# Side-chain replacements in a minibinder against a PepSY domain-containing protein

The target is a PepSY domain-containing protein from Priestia.

Target sequence: MISEKRSLLLKEQAKLLALKEYKGIVKSISLSKILTLPIYIVDILTLNGEEHKVKINAQTGSVLKEKTIPLTKSRAKAYALRQHKGIIESVVLANKQYEIVILGLDGKTHSVKIDAEIDVLAQEERNVQ

Starting binder sequence: SMTLKEFIAIMEYILRLYERNMAELYQDFKDGKITESEFLEFKGQTFDFYMAVRNRVIREFLQ

The two are predicted to dock like this:
Amino acid sequence: MISEKRSLLLKEQAKLLALKEYKGIVKSISLSKILTLPIYIVDILTLNGEEHKVKINAQTGSVLKEKTIPLTKSRAKAYALRQHKGIIESVVLANKQYEIVILGLDGKTHSVKIDAEIDVLAQEERNVQ
Amino acid sequence: SMTLKEFIAIMEYILRLYERNMAELYQDFKDGKITESEFLEFKGQTFDFYMAVRNRVIREFLQ
Repeated sequence: MISEKRSLLLKEQAKLLALKEYKGIVKSISLSKILTLPIYIVDILTLNGEEHKVKINAQTGSVLKEKTIPLTKSRAKAYALRQHKGIIESVVLANKQYEIVILGLDGKTHSVKIDAEIDVLAQEERNVQ
Repeated sequence: SMTLKEFIAIMEYILRLYERNMAELYQDFKDGKITESEFLEFKGQTFDFYMAVRNRVIREFLQ
């Protein structure tokens, strides 16, 4: 038995899935790659005249929603160290931003600012509590 | 130009920073905030940069 690679949903399947989210008229549909993931973007004009974009995983049919998630302190520190190599002296979180002070390899201190929230597309909603 | 007293103080300071940074990293791993792969990567990065700074301080003292 030969296993096949996962095929993409047809455009018509994606339109139907998007219309479950918002009732209206599909203005357009396009297929795009976001972070190597094939995603249908379906533009819908609703009955009250609003425009909505519904993003659908072209492989699974899951509706993707933009989420703002907090960036963990350790990941923020790692991002900062890619900008300035050295020893982290301090990390202060204020105004949704990490300010990270690094004693650099050059013997000087450097301040790096990393946004504490990032936007991601959630592929499926899963509760981990 | 670096005195012995200054050298000892700097070496103790950067060691304390390193130990705190490693403890915080390990706690994030235990709390599930980072994956094991991330923990190992960040641990290596933290160690390598600490050693680089430490070695620079030693070279400056011995000049």

All structures and outcomes here are computed predictions, and none has been tested experimentally.

## Phe42Tyr

Judged against the starting binder, our first working design, the Phe42Tyr candidate's predicted hold on the target is neither firmer nor looser. Both rings, on the binder's second helix, rest against target Ser74, Arg75 and Ala78. The added hydroxyl finds no partner on the target, and Phe42 stays.

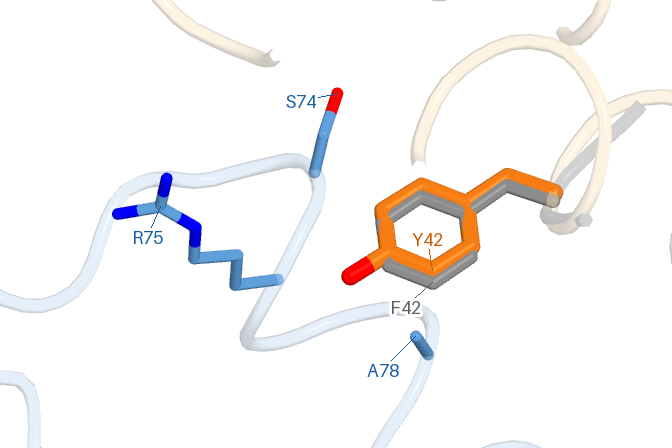
Phe42Tyr beside target Ser74, Arg75 and Ala78, with the old side chain gray, the new one orange and target residues blue. Dashes in these pictures mark polar contacts in a single prediction; the description keeps to bonds found in a majority of the models.

## Gln45His and Ala52Leu

Next to the working design, the Gln45His and Ala52Leu candidate is predicted to bind far worse. Gln45 originally lies against target Leu81 and Ala52 grazes target Leu105, but the new binder cannot be placed reliably. Either a rigid histidine ring or a bulkier leucine might disturb the fit. Neither is kept.

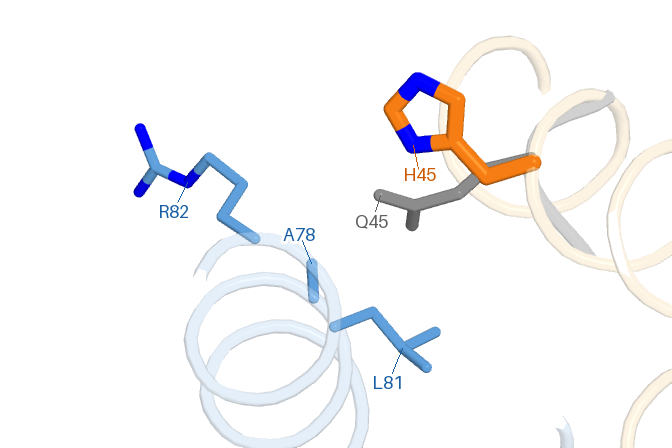
Gln45His overlaid on the earlier pose, near target Ala78, Leu81 and Arg82.

## Ile14Glu and Glu38Asp

With Ile14Glu and Glu38Asp, the binder is expected to associate far less readily, and its position becomes uncertain. The first replacement puts a charge where the first helix meets hydrophobic target Ile87. The second shortens the side chain that forms a salt bridge with target Arg75. Either could be costly, and both are dropped.

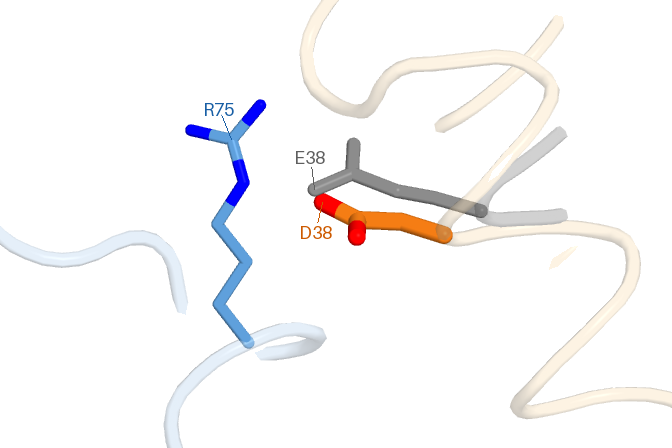
Glu38Asp overlaid on the earlier pose, near target Arg75.

## Tyr13Leu and Lys33Ile

Following Tyr13Leu and Lys33Ile, predicted binding is much weaker, so the pair is discarded. No dependable pose emerges. Leucine cannot reproduce Tyr13's hydrogen bond to target Glu89. Lys33, in the binder's loop, bonds to target Arg75 through its backbone, so any harm from isoleucine may be indirect, through the loop's shape.

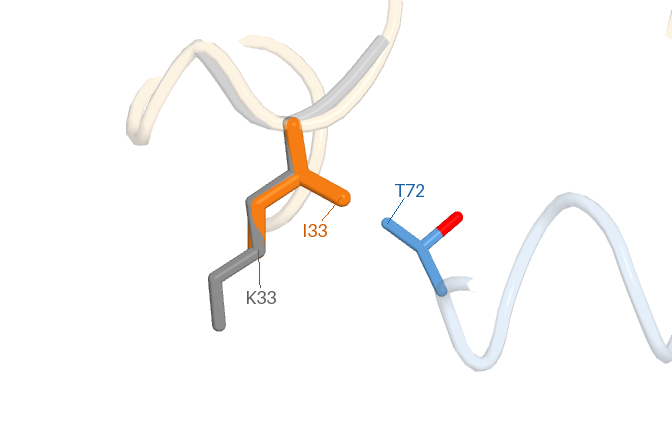
Lys33Ile overlaid on the earlier pose, near target Thr72.

## Ala52Val and Val53Ala

Ala52Val with Val53Ala diminishes predicted affinity. Val53 originally sits against target Ile87 and Leu105, with Ala52 brushing the latter. After the exchange, neither position touches the target consistently and the binder shifts. Moving the bulk one residue along a helix points it elsewhere, which may leave this hydrophobic patch uncovered. The working design stands.

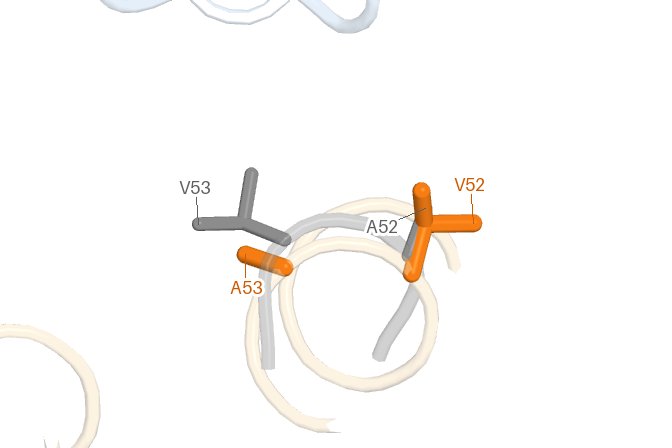
Val53Ala and Ala52Val, with the old binder overlaid on the new pose and no target residue close enough to draw.

## Leu25Met and Tyr50Thr

The Leu25Met and Tyr50Thr candidate has a far looser predicted hold than the working design and is set aside. Met25 loses leucine's faint contact with target Ser74, while Thr50 engages target Ile87 more than tyrosine does. Elsewhere, binder Ile14 leaves Ile87 and binder Glu24 loses its salt bridge to target Lys73. A local gain can thus accompany an overall loss.

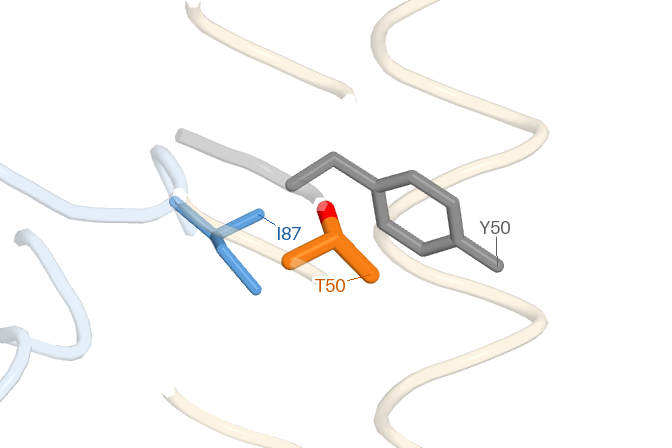
Tyr50Thr beside target Ile87.

## Arg20Ala and Asn21Ile

Next to the working design, the Arg20Ala and Asn21Ile candidate is predicted to bind far worse, with no trustworthy pose. Arg20 and Asn21, on the first helix, hydrogen-bond to the backbone of target Glu89 and Ile88, respectively. Neither new side chain can do so, which may leave this target strand without an anchor. Both are dropped.

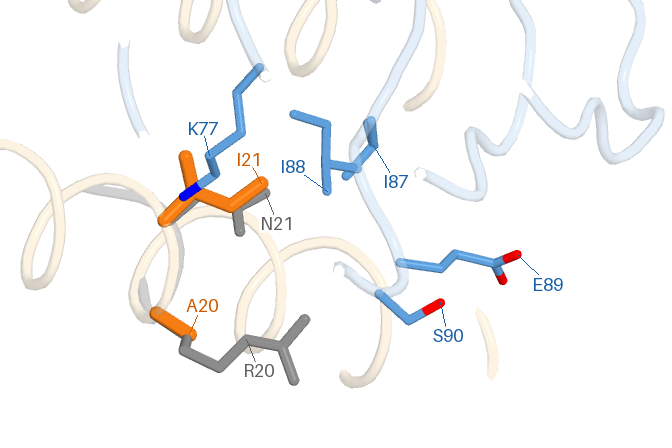
Asn21Ile and Arg20Ala overlaid on the earlier pose, near target Lys77, Ile87, Ile88, Glu89 and Ser90.

## Glu24Ile

With Glu24Ile alone, the binder is expected to associate far less readily, and it finds no convincing position. Glu24 forms salt bridges with Lys73 and Lys77 on a target helix. Isoleucine offers those positive charges a hydrocarbon in place of an acid, which probably explains the loss. Glu24 stays.

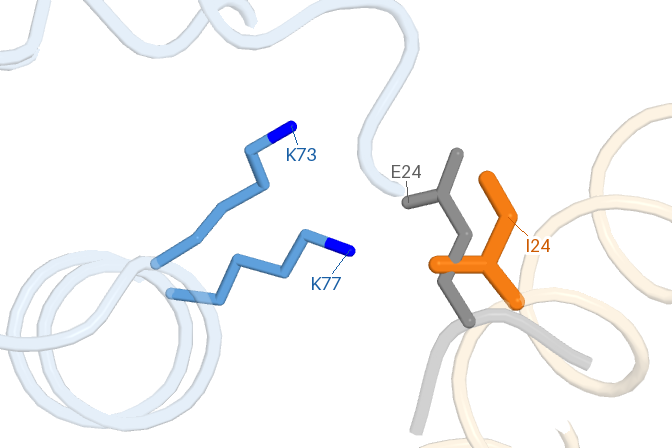
Glu24Ile beside target Lys73 and Lys77.

## Arg20Trp and Phe49Asn

Following Arg20Trp and Phe49Asn, the binder is predicted to bind more strongly, and this becomes the working design. Trp20 trades arginine's backbone hydrogen bond for broad contact with target Ile88, Glu89 and Ser90. Asn49 gives up phenylalanine's contact with target Leu81, stays against Lys85 and hydrogen-bonds to the backbone of Gly86.

Binder Asn21 and Gln45 also gain hydrogen bonds, to target Lys77 and the Ala78 backbone, respectively. Both replacements look chemically suitable, but the credit cannot be divided.

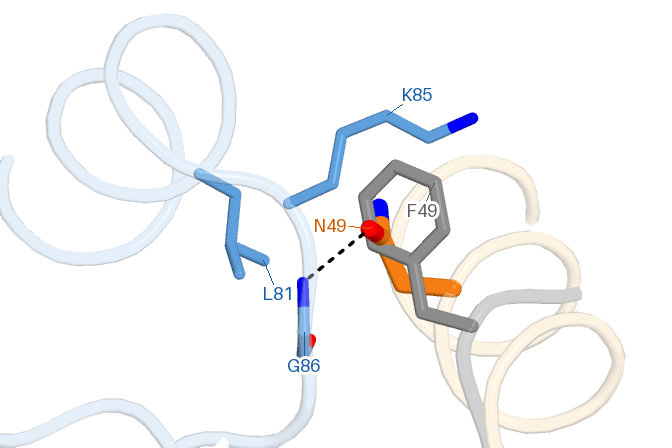
Phe49Asn beside target Leu81, Lys85 and Gly86.

## Asp28Glu

Asp28Glu diminishes predicted affinity, so Asp28 stays. The longer acid still touches and hydrogen-bonds to target Ser74, and it adds a salt bridge to target Lys77, while binder Asn21 loses its bond to that lysine. The contacts do not clearly explain the decline, but an extra salt bridge evidently guarantees nothing.

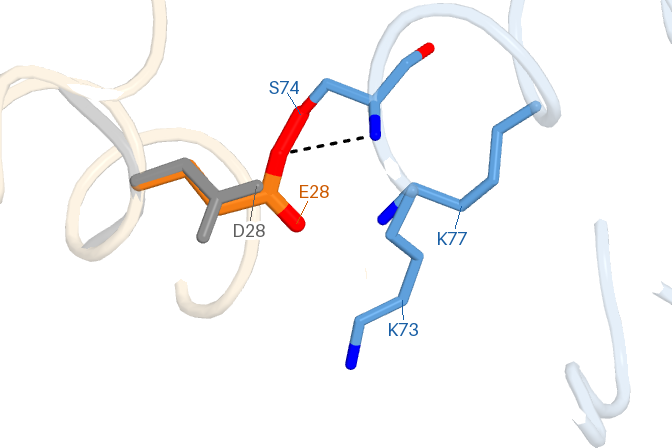
Asp28Glu near target Lys73, Ser74 and Lys77, with the old binder overlaid on the new pose.

## Leu25Tyr and Phe42Met

Judged against the working design, the Leu25Tyr and Phe42Met candidate's predicted hold is about the same. Tyr25 skims target Leu81 and Ile88 instead of Ser74. Flexible Met42 keeps target Ala78 but exchanges Ser74 and Arg75 for Lys77 and Leu81. Gains and losses elsewhere may cancel out, and neither replacement is adopted.

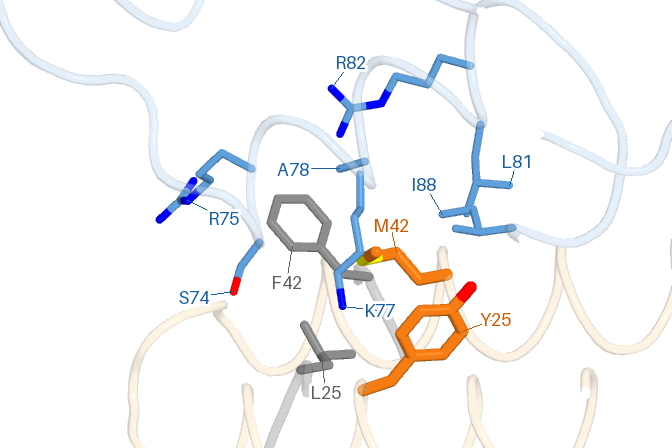
Phe42Met and Leu25Tyr among target Ser74, Arg75, Lys77, Ala78, Leu81 and Ile88.

## Tyr50Phe

The Tyr50Phe candidate is predicted to bind about as well as the working design, which remains unchanged. Either ring makes only glancing contact with target Ile87, so the hydroxyl appears to contribute little.

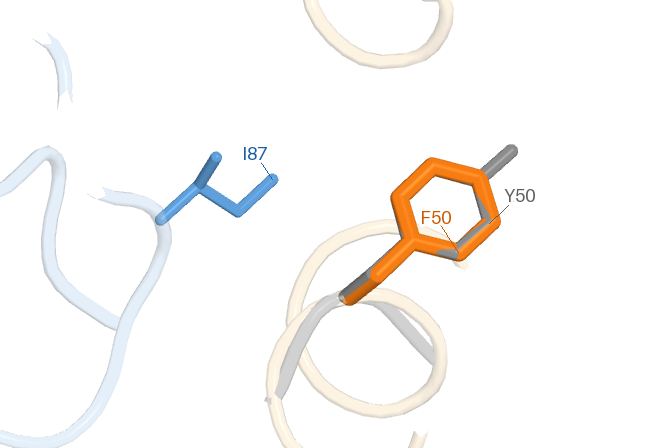
Tyr50Phe near target Ile87, with the old binder overlaid on the new pose.

## Thr46Ile and Tyr50Phe

With Thr46Ile and Tyr50Phe together, the binder is expected to associate more readily, and both enter the working design. Thr46 has no consistent target contact, whereas Ile46 just reaches target Leu81. Phe50 still grazes target Ile87.

Because Tyr50Phe alone changes little, the gain points to Ile46, possibly in concert with Phe50. So light a contact is an incomplete explanation, and isoleucine may also steady the second helix.

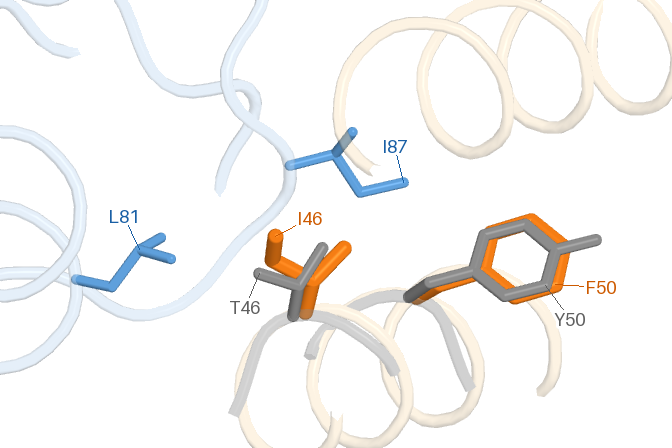
Tyr50Phe and Thr46Ile near target Leu81 and Ile87.

## Leu25Met and Gln45Arg

Following Leu25Met and Gln45Arg, predicted binding is much weaker, and neither is kept. Met25, like leucine, only brushes target Ser74. Arg45 retains glutamine's hydrogen bond to the target Ala78 backbone and its contact with Leu81, but brings a positive charge close to target Arg82. Repulsion is plausible, although Met25 also appears in an earlier poor candidate and cannot be cleared.

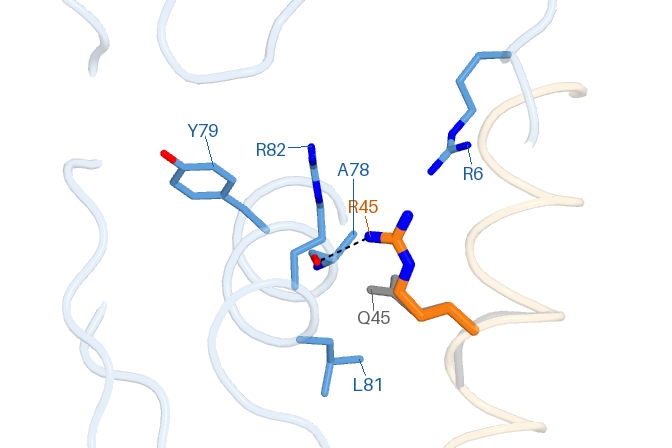
Gln45Arg near target Ala78, Leu81 and Arg82, with the old binder overlaid on the new pose.

## Val53Tyr

Val53Tyr enhances predicted affinity and joins the working design. Valine contacts target Gly86, Ile87 and Leu105. Tyrosine lets go of Gly86, keeps Ile87 and Leu105, and extends to Leu103 and Gly104. Its ring probably covers this hydrophobic patch more fully, outweighing binder Arg56's lost packing against Leu105.

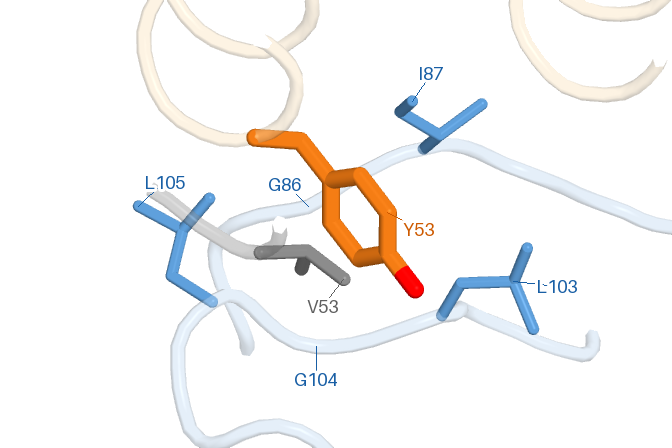
Val53Tyr beside target Gly86, Ile87, Leu103, Gly104 and Leu105.

## Glu24Ile and Asp28Gln

The Glu24Ile and Asp28Gln candidate has a far looser predicted hold than the working design and is discarded. Its placement is unreliable. Ile24 again removes the acid facing target Lys73 and Lys77, while Gln28 alters the hydrogen-bonding partner of target Ser74. Glu24Ile alone is already severely damaging, so we learn little about Gln28.

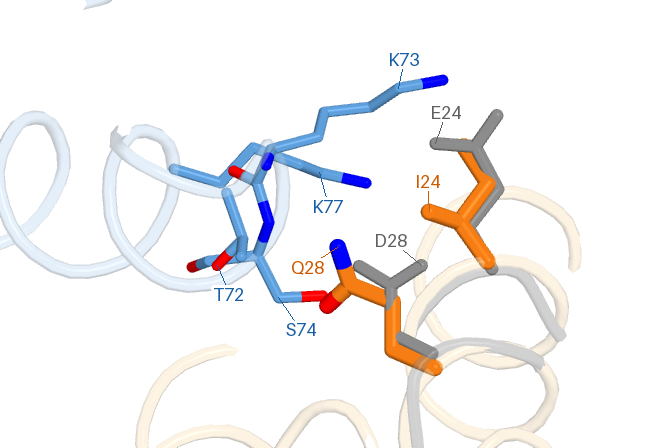
Asp28Gln and Glu24Ile overlaid on the earlier pose, near target Thr72, Lys73, Ser74 and Lys77.

## Gln45Asp and Tyr53Val

Next to the working design, the Gln45Asp and Tyr53Val candidate is predicted to bind worse and is not adopted. The shorter Asp45 loses glutamine's contacts with target Ala78 and Leu81. Val53 regains target Gly86 but withdraws from Leu103 and Gly104. Reversing the earlier tyrosine gain could account for the decline, leaving aspartate's share uncertain.

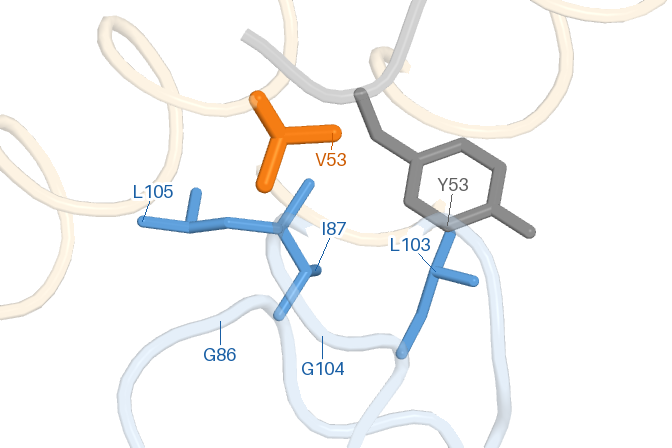
Tyr53Val beside target Gly86, Ile87, Leu103, Gly104 and Leu105.

## The final design

The best design carries Arg20Trp, Thr46Ile, Phe49Asn, Tyr50Phe and Val53Tyr. It is predicted to bind far better than the starting binder, and its interface is modelled with confidence.

Final binder sequence: SMTLKEFIAIMEYILRLYEWNMAELYQDFKDGKITESEFLEFKGQIFDNFMAYRNRVIREFLQ

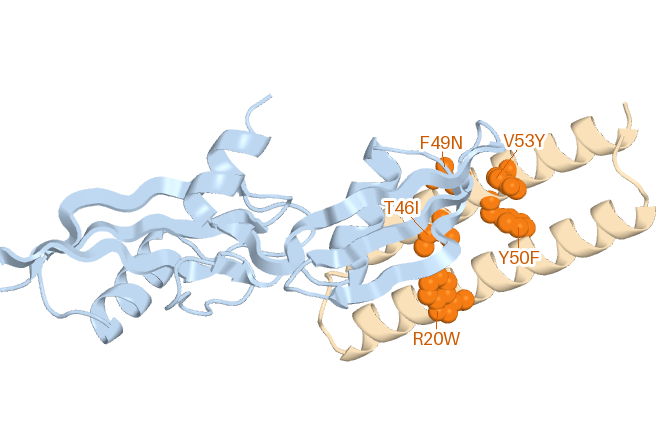
The final complex, with the target pale blue, the binder pale orange and side chains that differ from the start as orange spheres.

## What this target wants from a binder

Along the target's charged helix, the predictions favor acids. Binder Glu24, paired with target Lys73 and Lys77, has the clearest support. Binder Glu38 and Glu41 meet target Arg75 and Arg82, while Asp28 bonds to target Ser74 and does better than glutamate. Binder position 42 accepts phenylalanine or tyrosine, and methionine alongside Tyr25.

Around target Ile87, Leu103 and Leu105, they favor hydrophobic cover, from binder Ile14, Leu17 and especially Tyr53. Binder Ile46, adopted with Phe50, appears to help near target Leu81.

The target's exposed backbone suits neutral amides, with binder Asn21 bonding to Ile88, Gln45 to Ala78 and Asn49 to Gly86. Asn49 is supported only together with Trp20, which lies across target Ile88 to Ser90, while binder Tyr13 hydrogen-bonds to target Glu89.

The predictions argue against a hydrophobic replacement for binder Glu24, lengthening Asp28 or shrinking Tyr53. Paired replacements suggest, less certainly, avoiding charge at binder position 14, a positive side chain near target Arg82, methionine at binder position 25, and the loss of hydrogen bonding from Tyr13, Asn21 or Gln45.